Antibody Fv variants against a HigA family antidote

The surface this antibody covers is made of two helical stretches and the loops beside them, with aromatic and aliphatic side chains set among polar and charged ones. It belongs to an addiction module antidote of the HigA family, from Pseudomonadota. All structures and binding outcomes here come from computation, not experiment.

Target sequence: MSNSLIIKTITEDTTMMHSYPHPGEILKETVFTPLHLSVTDAAERLSMSRVALSRVLNGKAGISPDLALRLEKAGVSTARFWINLQANYDLWLARQHEQPSVRPLQATAA

Starting Fv: VH: QVQLVQSGAEVKKPGASVKVSCKAFGYDFLGYGIHWVRQAPGQGLEWVGWIFPEVPYTNYAQKFQGRVTMTRDTSISTAYMELSRLRSDDTAVYYCARDDMGLIKLDIWGQGTMVTVSS VL: DIQMTQSPSSVSASVGDRVTIACRASESIGSFLNWYQQRPGKAPQLLIYAASTLQSGVPSRFSGSGSGTDFTLTINSLQPEDFATYYCQQSRNRPWTFGGGTKLEIK

Computed backbone of the complex, before any changes:
């Protein structure tokens, strides 16, 4: 039985459940937790709704390019870093399922 | 040339701490993760933990939680692993290895650092 | 934790032989499986990632296959430099565990 609807956001006593950490987990653990940031205050500073930020921190939404730029402006690493984390996570997710047959776009040299 | 160079061998007594360094050359240190993997004499490989140097972000295997700390100094492109409260079964070669983010593949390895814990 | 079981623990073979090494995961890991070669006294070296993709610079006599729980590393036409211990590693879930290793001895 799959419990894909259950996400642990309060306690992390159990072992990690994902190969590549969700970018929101990284953001939460490296910025929010050490600085004791409230989601409400941080959302205001980042010019976004509290609900949108909460979804990111809980792994329910990705880090958008807009959020990545705002994190950079807020002094939290670079936008490129956050975009790359998200891209790597998205590739990891895509590898969970088989791709269809694909033919080469480039012929082998004669 | 891309490489990871580790600090030299250490001999420690039980209860002491050790800090192993891993200096990166020839690539963008902040763009890749660093894993620490150990190998007891005659034994297989055991994952200790990892660090993303940019932020930084760390995870440790449960058996090392509370005893290991992974850090870095971005100004000299160097990662560190510190293991405390050493016991004789911590005797091992400790490797650092570069992670190509998104694949969890360890494509470049340091030469290893022997840590011997004996009374 | 995902357990990785390698078999055999050791194998003897002659130069030119075809050798197959198996790796089994305790639960499905899709194609999140890497293979490493460790020569005596040296650090491991990556051979294969994503179950079947050869790392740059690795000879084509090495190949990997499998998905889910059962994986194989195949060495076609064994060479003297292939004397080493081989490890699989799952890259699906933290902690990214290794198999126990397979020591390949050249007769």

Antibody residues are labelled VH or VL and numbered sequentially along each chain, not by an antibody scheme. At the start, CDR-H2 covers the target helix bearing E25, I26 and T30, along with S77, F81 and L85. CDR-H3 reaches target Y20, N88 and R95, while the light chain meets target W92, R95 and Q96, as well as P21 and E25. Each trial is made on, and compared with, the best design so far, called the template.

1. With VL G30V and VL R94Y together, predicted affinity rises. In CDR-L1, the glycine has no lasting contact, whereas valine rests against target Q96. In CDR-L3, the arginine's salt bridge to target E25 and its packing on P21 give way to a tyrosine lying against target S19. VH W50 also leaves target P21. The new packing apparently outweighs these losses, though neither mutation can be credited alone. Both enter the template.

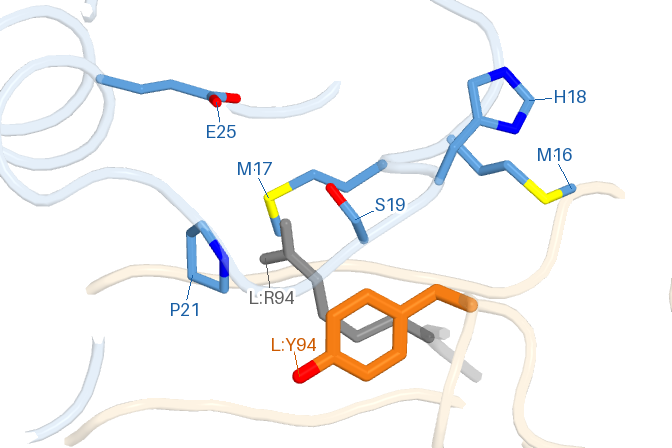
VL R94Y near target S19, P21 and E25, with the old side chain in gray, the new one in orange and target residues in blue. Each close-up shows one of several predicted models, with close polar atoms joined by dashes; the discussion ignores those that don't recur across predictions.

2. VH Y57H makes the modelled interface deteriorate sharply. In the template, this CDR-H2 tyrosine lies across target P21, I26 and T30 and hydrogen bonds to E25. The histidine variant cannot be placed reliably on the target, so there are no new contacts to read. A smaller, more polar ring probably cannot cover the same patch. Tyrosine stays.

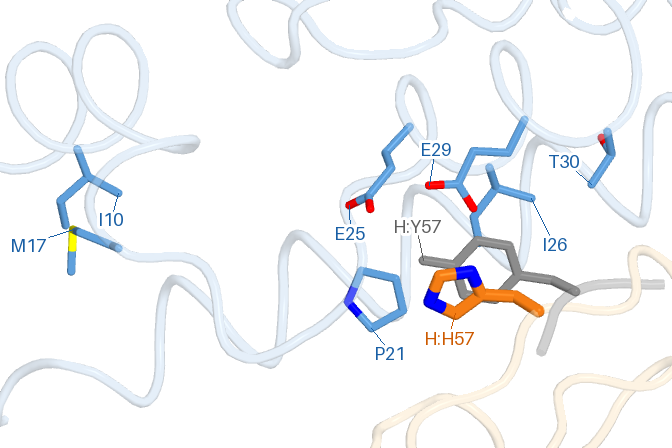
VH Y57H with target P21, E25, I26 and T30.

3. Combining VH V55H with VH M101S gives much lower predicted affinity. The valine sits against target T30 and F81, and the methionine has a backbone hydrogen bond with target Y20. No trustworthy binding geometry emerges for the variant. Histidine may be too bulky and polar for the valine's site, but the serine could equally be responsible. Neither is kept.

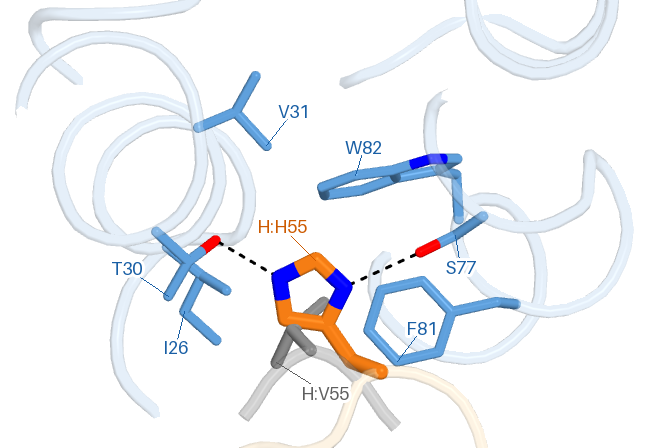
VH V55H beside target T30, F81 and W82.

4. VL P95L leaves predicted affinity about the same. Unlike the proline, leucine makes steady contact with target H18. The antibody shifts: VL Y94 exchanges target S19 for packing on Y20 and a main-chain hydrogen bond with H18, VH W50 regains target P21, and VH V55 loses target F81. Gains and losses seem to cancel, and the template retains proline.

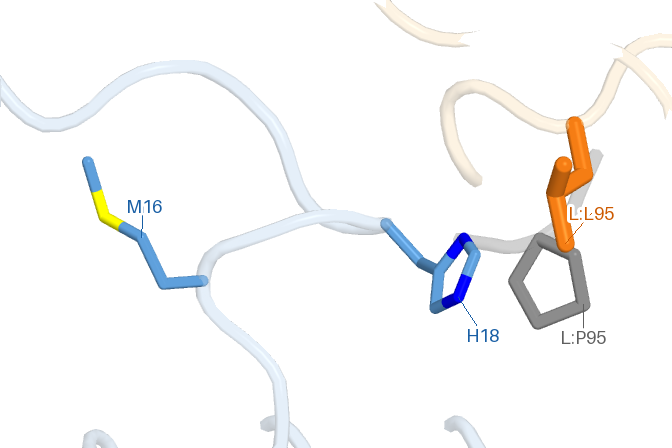
VL P95L next to target M16 and H18.

5. With VH Y57W, predicted affinity falls steeply. The tyrosine's contacts with target P21, E25, I26 and T30 give way to an uncertain placement of the antibody. Since both a smaller and a larger ring fare badly, the site seems to need tyrosine's particular shape, beyond simple aromatic character. The template is unchanged.

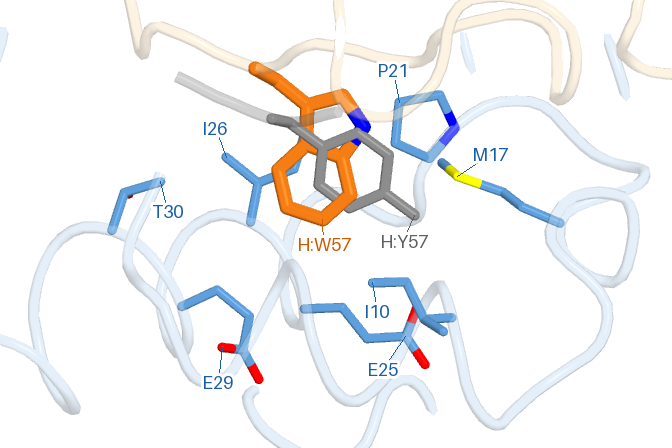
VH Y57W among target P21, E25, I26 and T30.

6. The mutation is VH G102E, and the modelled interface improves. This CDR-H3 glycine only grazes target Y20, N88 and R95. With glutamate, the antibody repositions, the residue makes a backbone hydrogen bond to target R95, and VH W50 returns to target P21. Because the bond uses the backbone, the benefit may come from a less flexible loop, perhaps helped by negative charge near the arginine. Glutamate is carried forward.

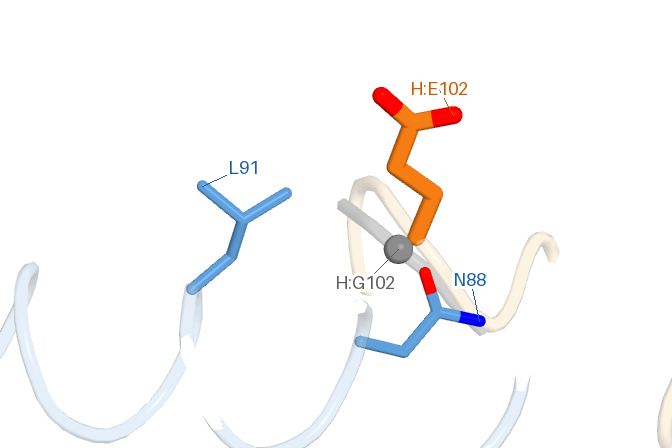
VH G102E near target N88 and L91.

7. Predicted affinity is far lower with VL F32H. The CDR-L1 phenylalanine lies against target W92, R95 and Q96. Histidine still touches the latter two and adds hydrogen bonds to Q96 and the R95 backbone, but lets go of W92. VH W50 and VH Y57 also lose target P21 and T30, respectively. Polar bonds, which compete with water, appear to be poor compensation for aromatic packing here. Phenylalanine remains.

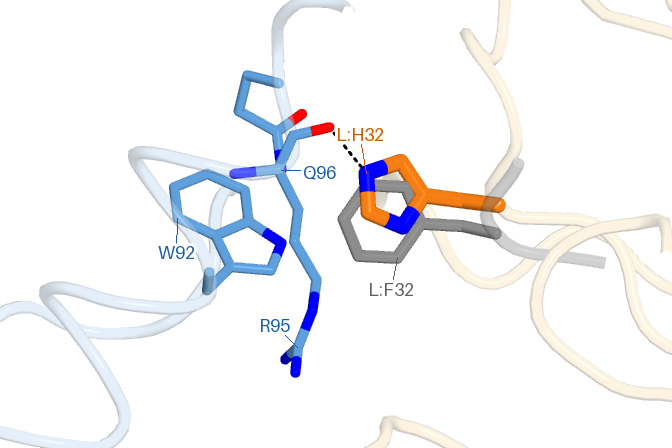
VL F32H with target W92, R95 and Q96.

8. After VH E54S, predicted affinity falls. The CDR-H2 glutamate hydrogen bonds to target S77 while leaning on F81. Serine preserves the F81 contact but not the bond, presumably because it is too short to reach. No other contacts change, which points to that bond as useful, and the template keeps glutamate.

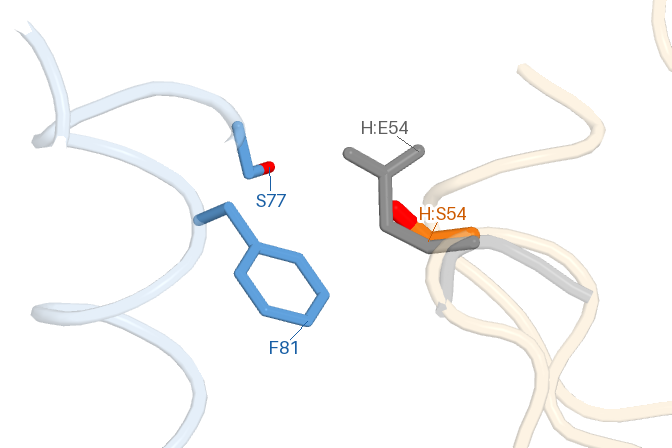
VH E54S beside target S77 and F81.

9. VL N93L gives higher predicted affinity. Asparagine merely brushes target H18 and S19, whereas leucine settles against target I6, M17 and S19. Framework residue VL I2 also meets target M17, and VL R92 gains a backbone hydrogen bond to target W92. A small hydrophobic cluster around the methionine is a plausible explanation. Leucine joins the template.

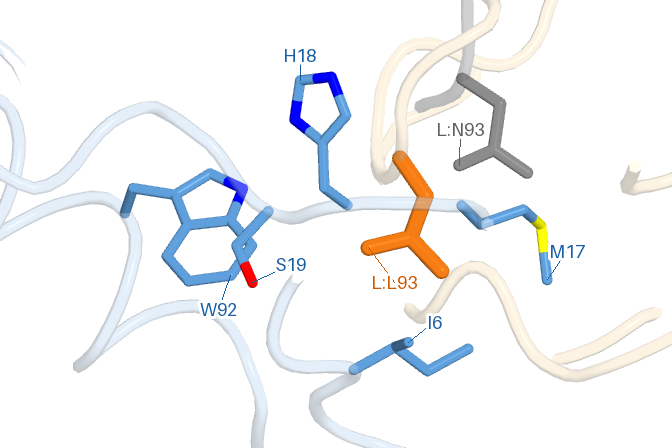
VL N93L among target I6, M17, H18 and S19.

10. With VL L93I, the modelled interface deteriorates. Isoleucine holds none of the leucine's contacts, and the accompanying VL I2 packing and VL R92 backbone bond disappear too. The side chains are isomers, so hydrophobicity alone seems insufficient: branching next to the backbone may keep isoleucine from reaching target M17. Leucine is retained.

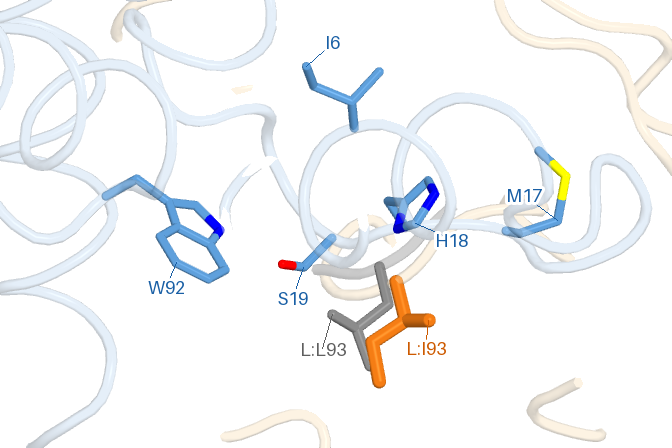
VL L93I near target I6, M17, H18 and S19.

11. Predicted affinity falls a long way with VH E54F. The ring contacts target I26, T30, S77, F81 and W82, but cannot make the glutamate's hydrogen bond to S77. The antibody moves, gaining contacts at target Y20, N88 and E98, while VH V55 loses target F81, VH Y57 loses target T30 and VL I2 loses target M17. The bulky ring probably makes its contacts at the expense of well-seated neighbours. It is not adopted.

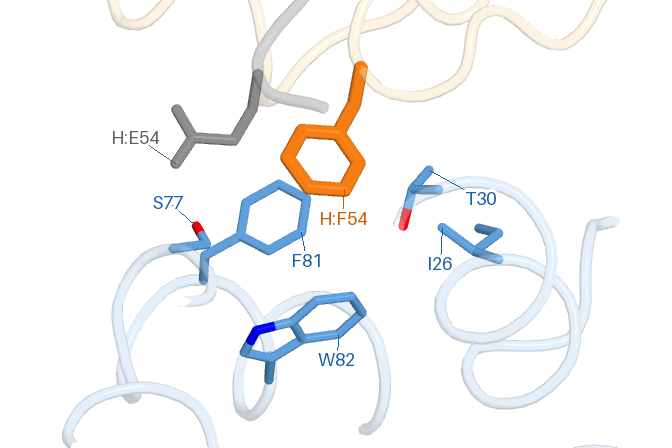
VH E54F with target I26, T30, S77, F81 and W82.

12. Pairing VH E54F with VH E102A leaves predicted affinity much lower than the template's. Phenylalanine again trades the target S77 bond for packing, and alanine loses the bond to target R95, only skimming Y20. The shifted complex adds contacts at target Y20 and E98, but VH W50 leaves target P21, and VH F52 and VH V55 leave target F81. Phenylalanine is already costly alone, so alanine's share is unclear. Both are dropped.

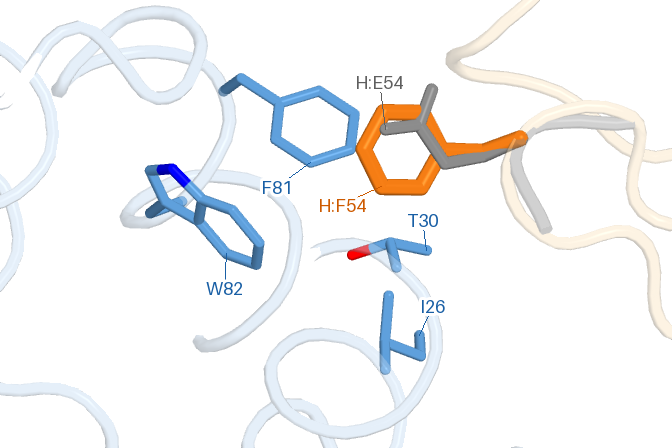
VH E54F near target I26, T30, F81 and W82, with the old binder overlaid on the new pose.

13. Under VH E102Q plus VL W96F, the modelled interface deteriorates markedly. Glutamine lacks the backbone bond to target R95 and makes only glancing contacts. The phenylalanine reaches target S19, where tryptophan had no stable partner. As the antibody shifts, CDR-L3 gains hydrogen bonds to target S19 and VH L103 meets target R95, but CDR-H2 loses packing at target P21, T30 and L85. That loss may dominate, although the mutations cannot be separated. The template stands.

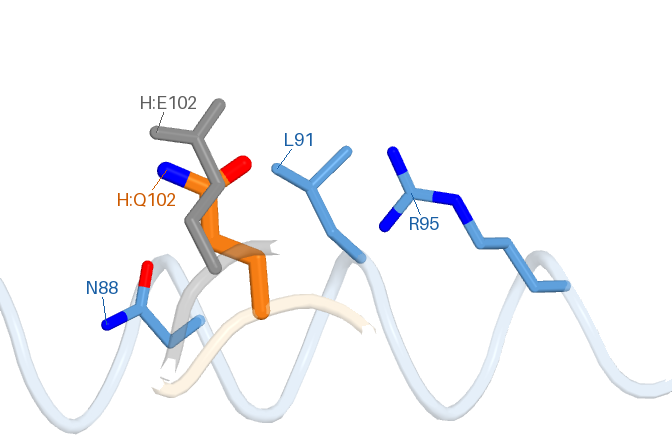
VH E102Q beside target N88, L91 and R95.

14. VL R92D and VL Y94T are made together, and predicted affinity is far lower. In the template, the arginine hydrogen bonds to target Q96 and, through the backbone, W92. The tyrosine covers target H18, S19 and P21 and pairs its main chain with that of H18. The variant yields no dependable complex. Reversing a charge while removing a ring may undo the hold of CDR-L3, and neither mutation is kept.

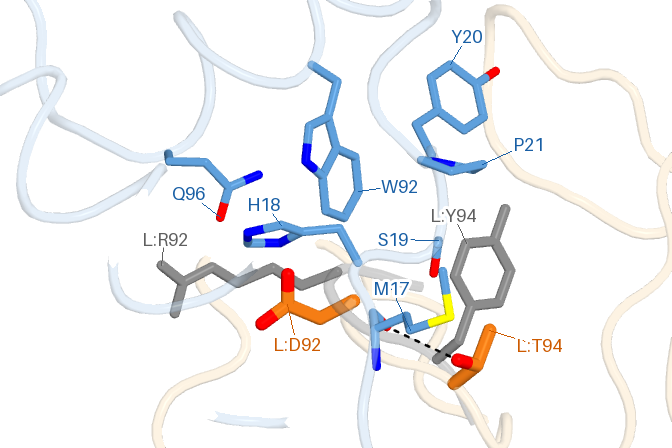
VL R92D and VL Y94T with target H18, S19, P21, W92 and Q96.

15. With VH I104H, predicted affinity falls sharply. The CDR-H3 isoleucine bridges target Y20 and W92. Histidine keeps Y20 but trades W92 for target S19, bonding to its backbone. The antibody shifts and gains contacts at target S19, N88 and R95, while CDR-H2 loses contacts at target P21, E25 and L85. A nonpolar side chain seems better suited to the two aromatic rings, and isoleucine stays.

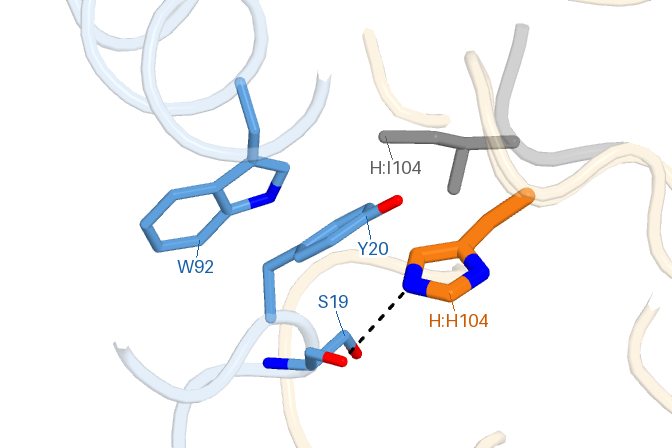
VH I104H among target S19, Y20 and W92.

16. VH F52I comes with VL E27R, and the modelled interface improves. Isoleucine keeps the phenylalanine's contact with target F81 but releases L85. Arginine lies against target M17, which the glutamate hardly reached. New packing joins VH E54 to target S77, VH V55 to target W82 and VL Y94 to target Y20, although VH Y57 loses its bond to target E25. Closer seating of CDR-H2, better cover of the methionine, or both could explain the gain. Both mutations are kept.

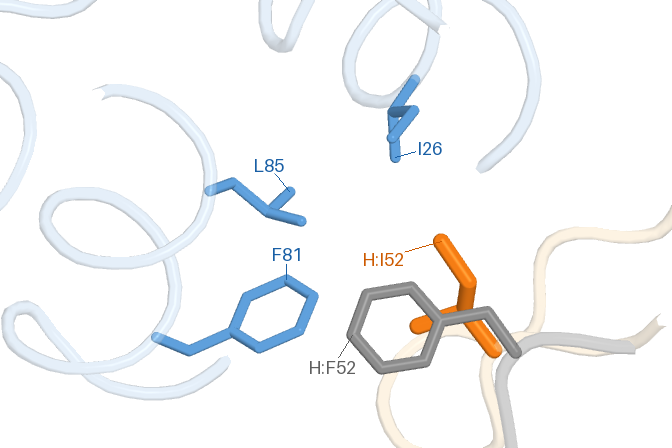
VH F52I near target I26, F81 and L85.

The best design overall is that of trial 16, carrying VH F52I and G102E with VL E27R, G30V, N93L and R94Y. Its interface is modelled with confidence, and its predicted affinity is much higher than the starting Fv's.

Final Fv: VH: QVQLVQSGAEVKKPGASVKVSCKAFGYDFLGYGIHWVRQAPGQGLEWVGWIIPEVPYTNYAQKFQGRVTMTRDTSISTAYMELSRLRSDDTAVYYCARDDMELIKLDIWGQGTMVTVSS VL: DIQMTQSPSSVSASVGDRVTIACRASRSIVSFLNWYQQRPGKAPQLLIYAASTLQSGVPSRFSGSGSGTDFTLTINSLQPEDFATYYCQQSRLYPWTFGGGTKLEIK

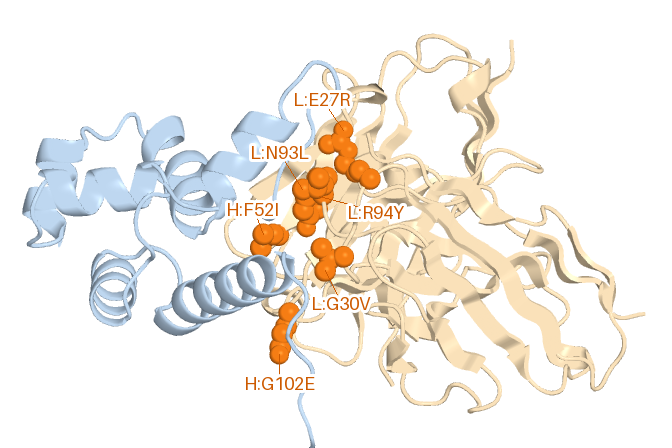
The whole final complex, with the target in pale blue, the binder in pale orange and side chains that differ from the start as orange spheres.

The predictions favor well-fitted packing across three patches. Around target I26, T30 and F81, they prefer tyrosine at VH 57, with compact aliphatic residues at VH 52 and VH 55 in the best design, and a glutamate at VH 54 that can bond to target S77. Around target Y20, W92 and R95, they favor nonpolar VH I104 and aromatic VL F32, supported by hydrogen bonds from VH E102 and VL R92. Along the target loop from M17 to Y20, they favor leucine specifically at VL 93, with VL Y94 and VL R27 alongside, though those two were tested only in paired mutations.

The substitutions to avoid, on these predictions, are histidine at the nonpolar packing positions, larger rings at VH 54 or VH 57, and isoleucine at VL 93. Be wary of any mutation that adds contacts locally while pulling the antibody away from target F81 or W92.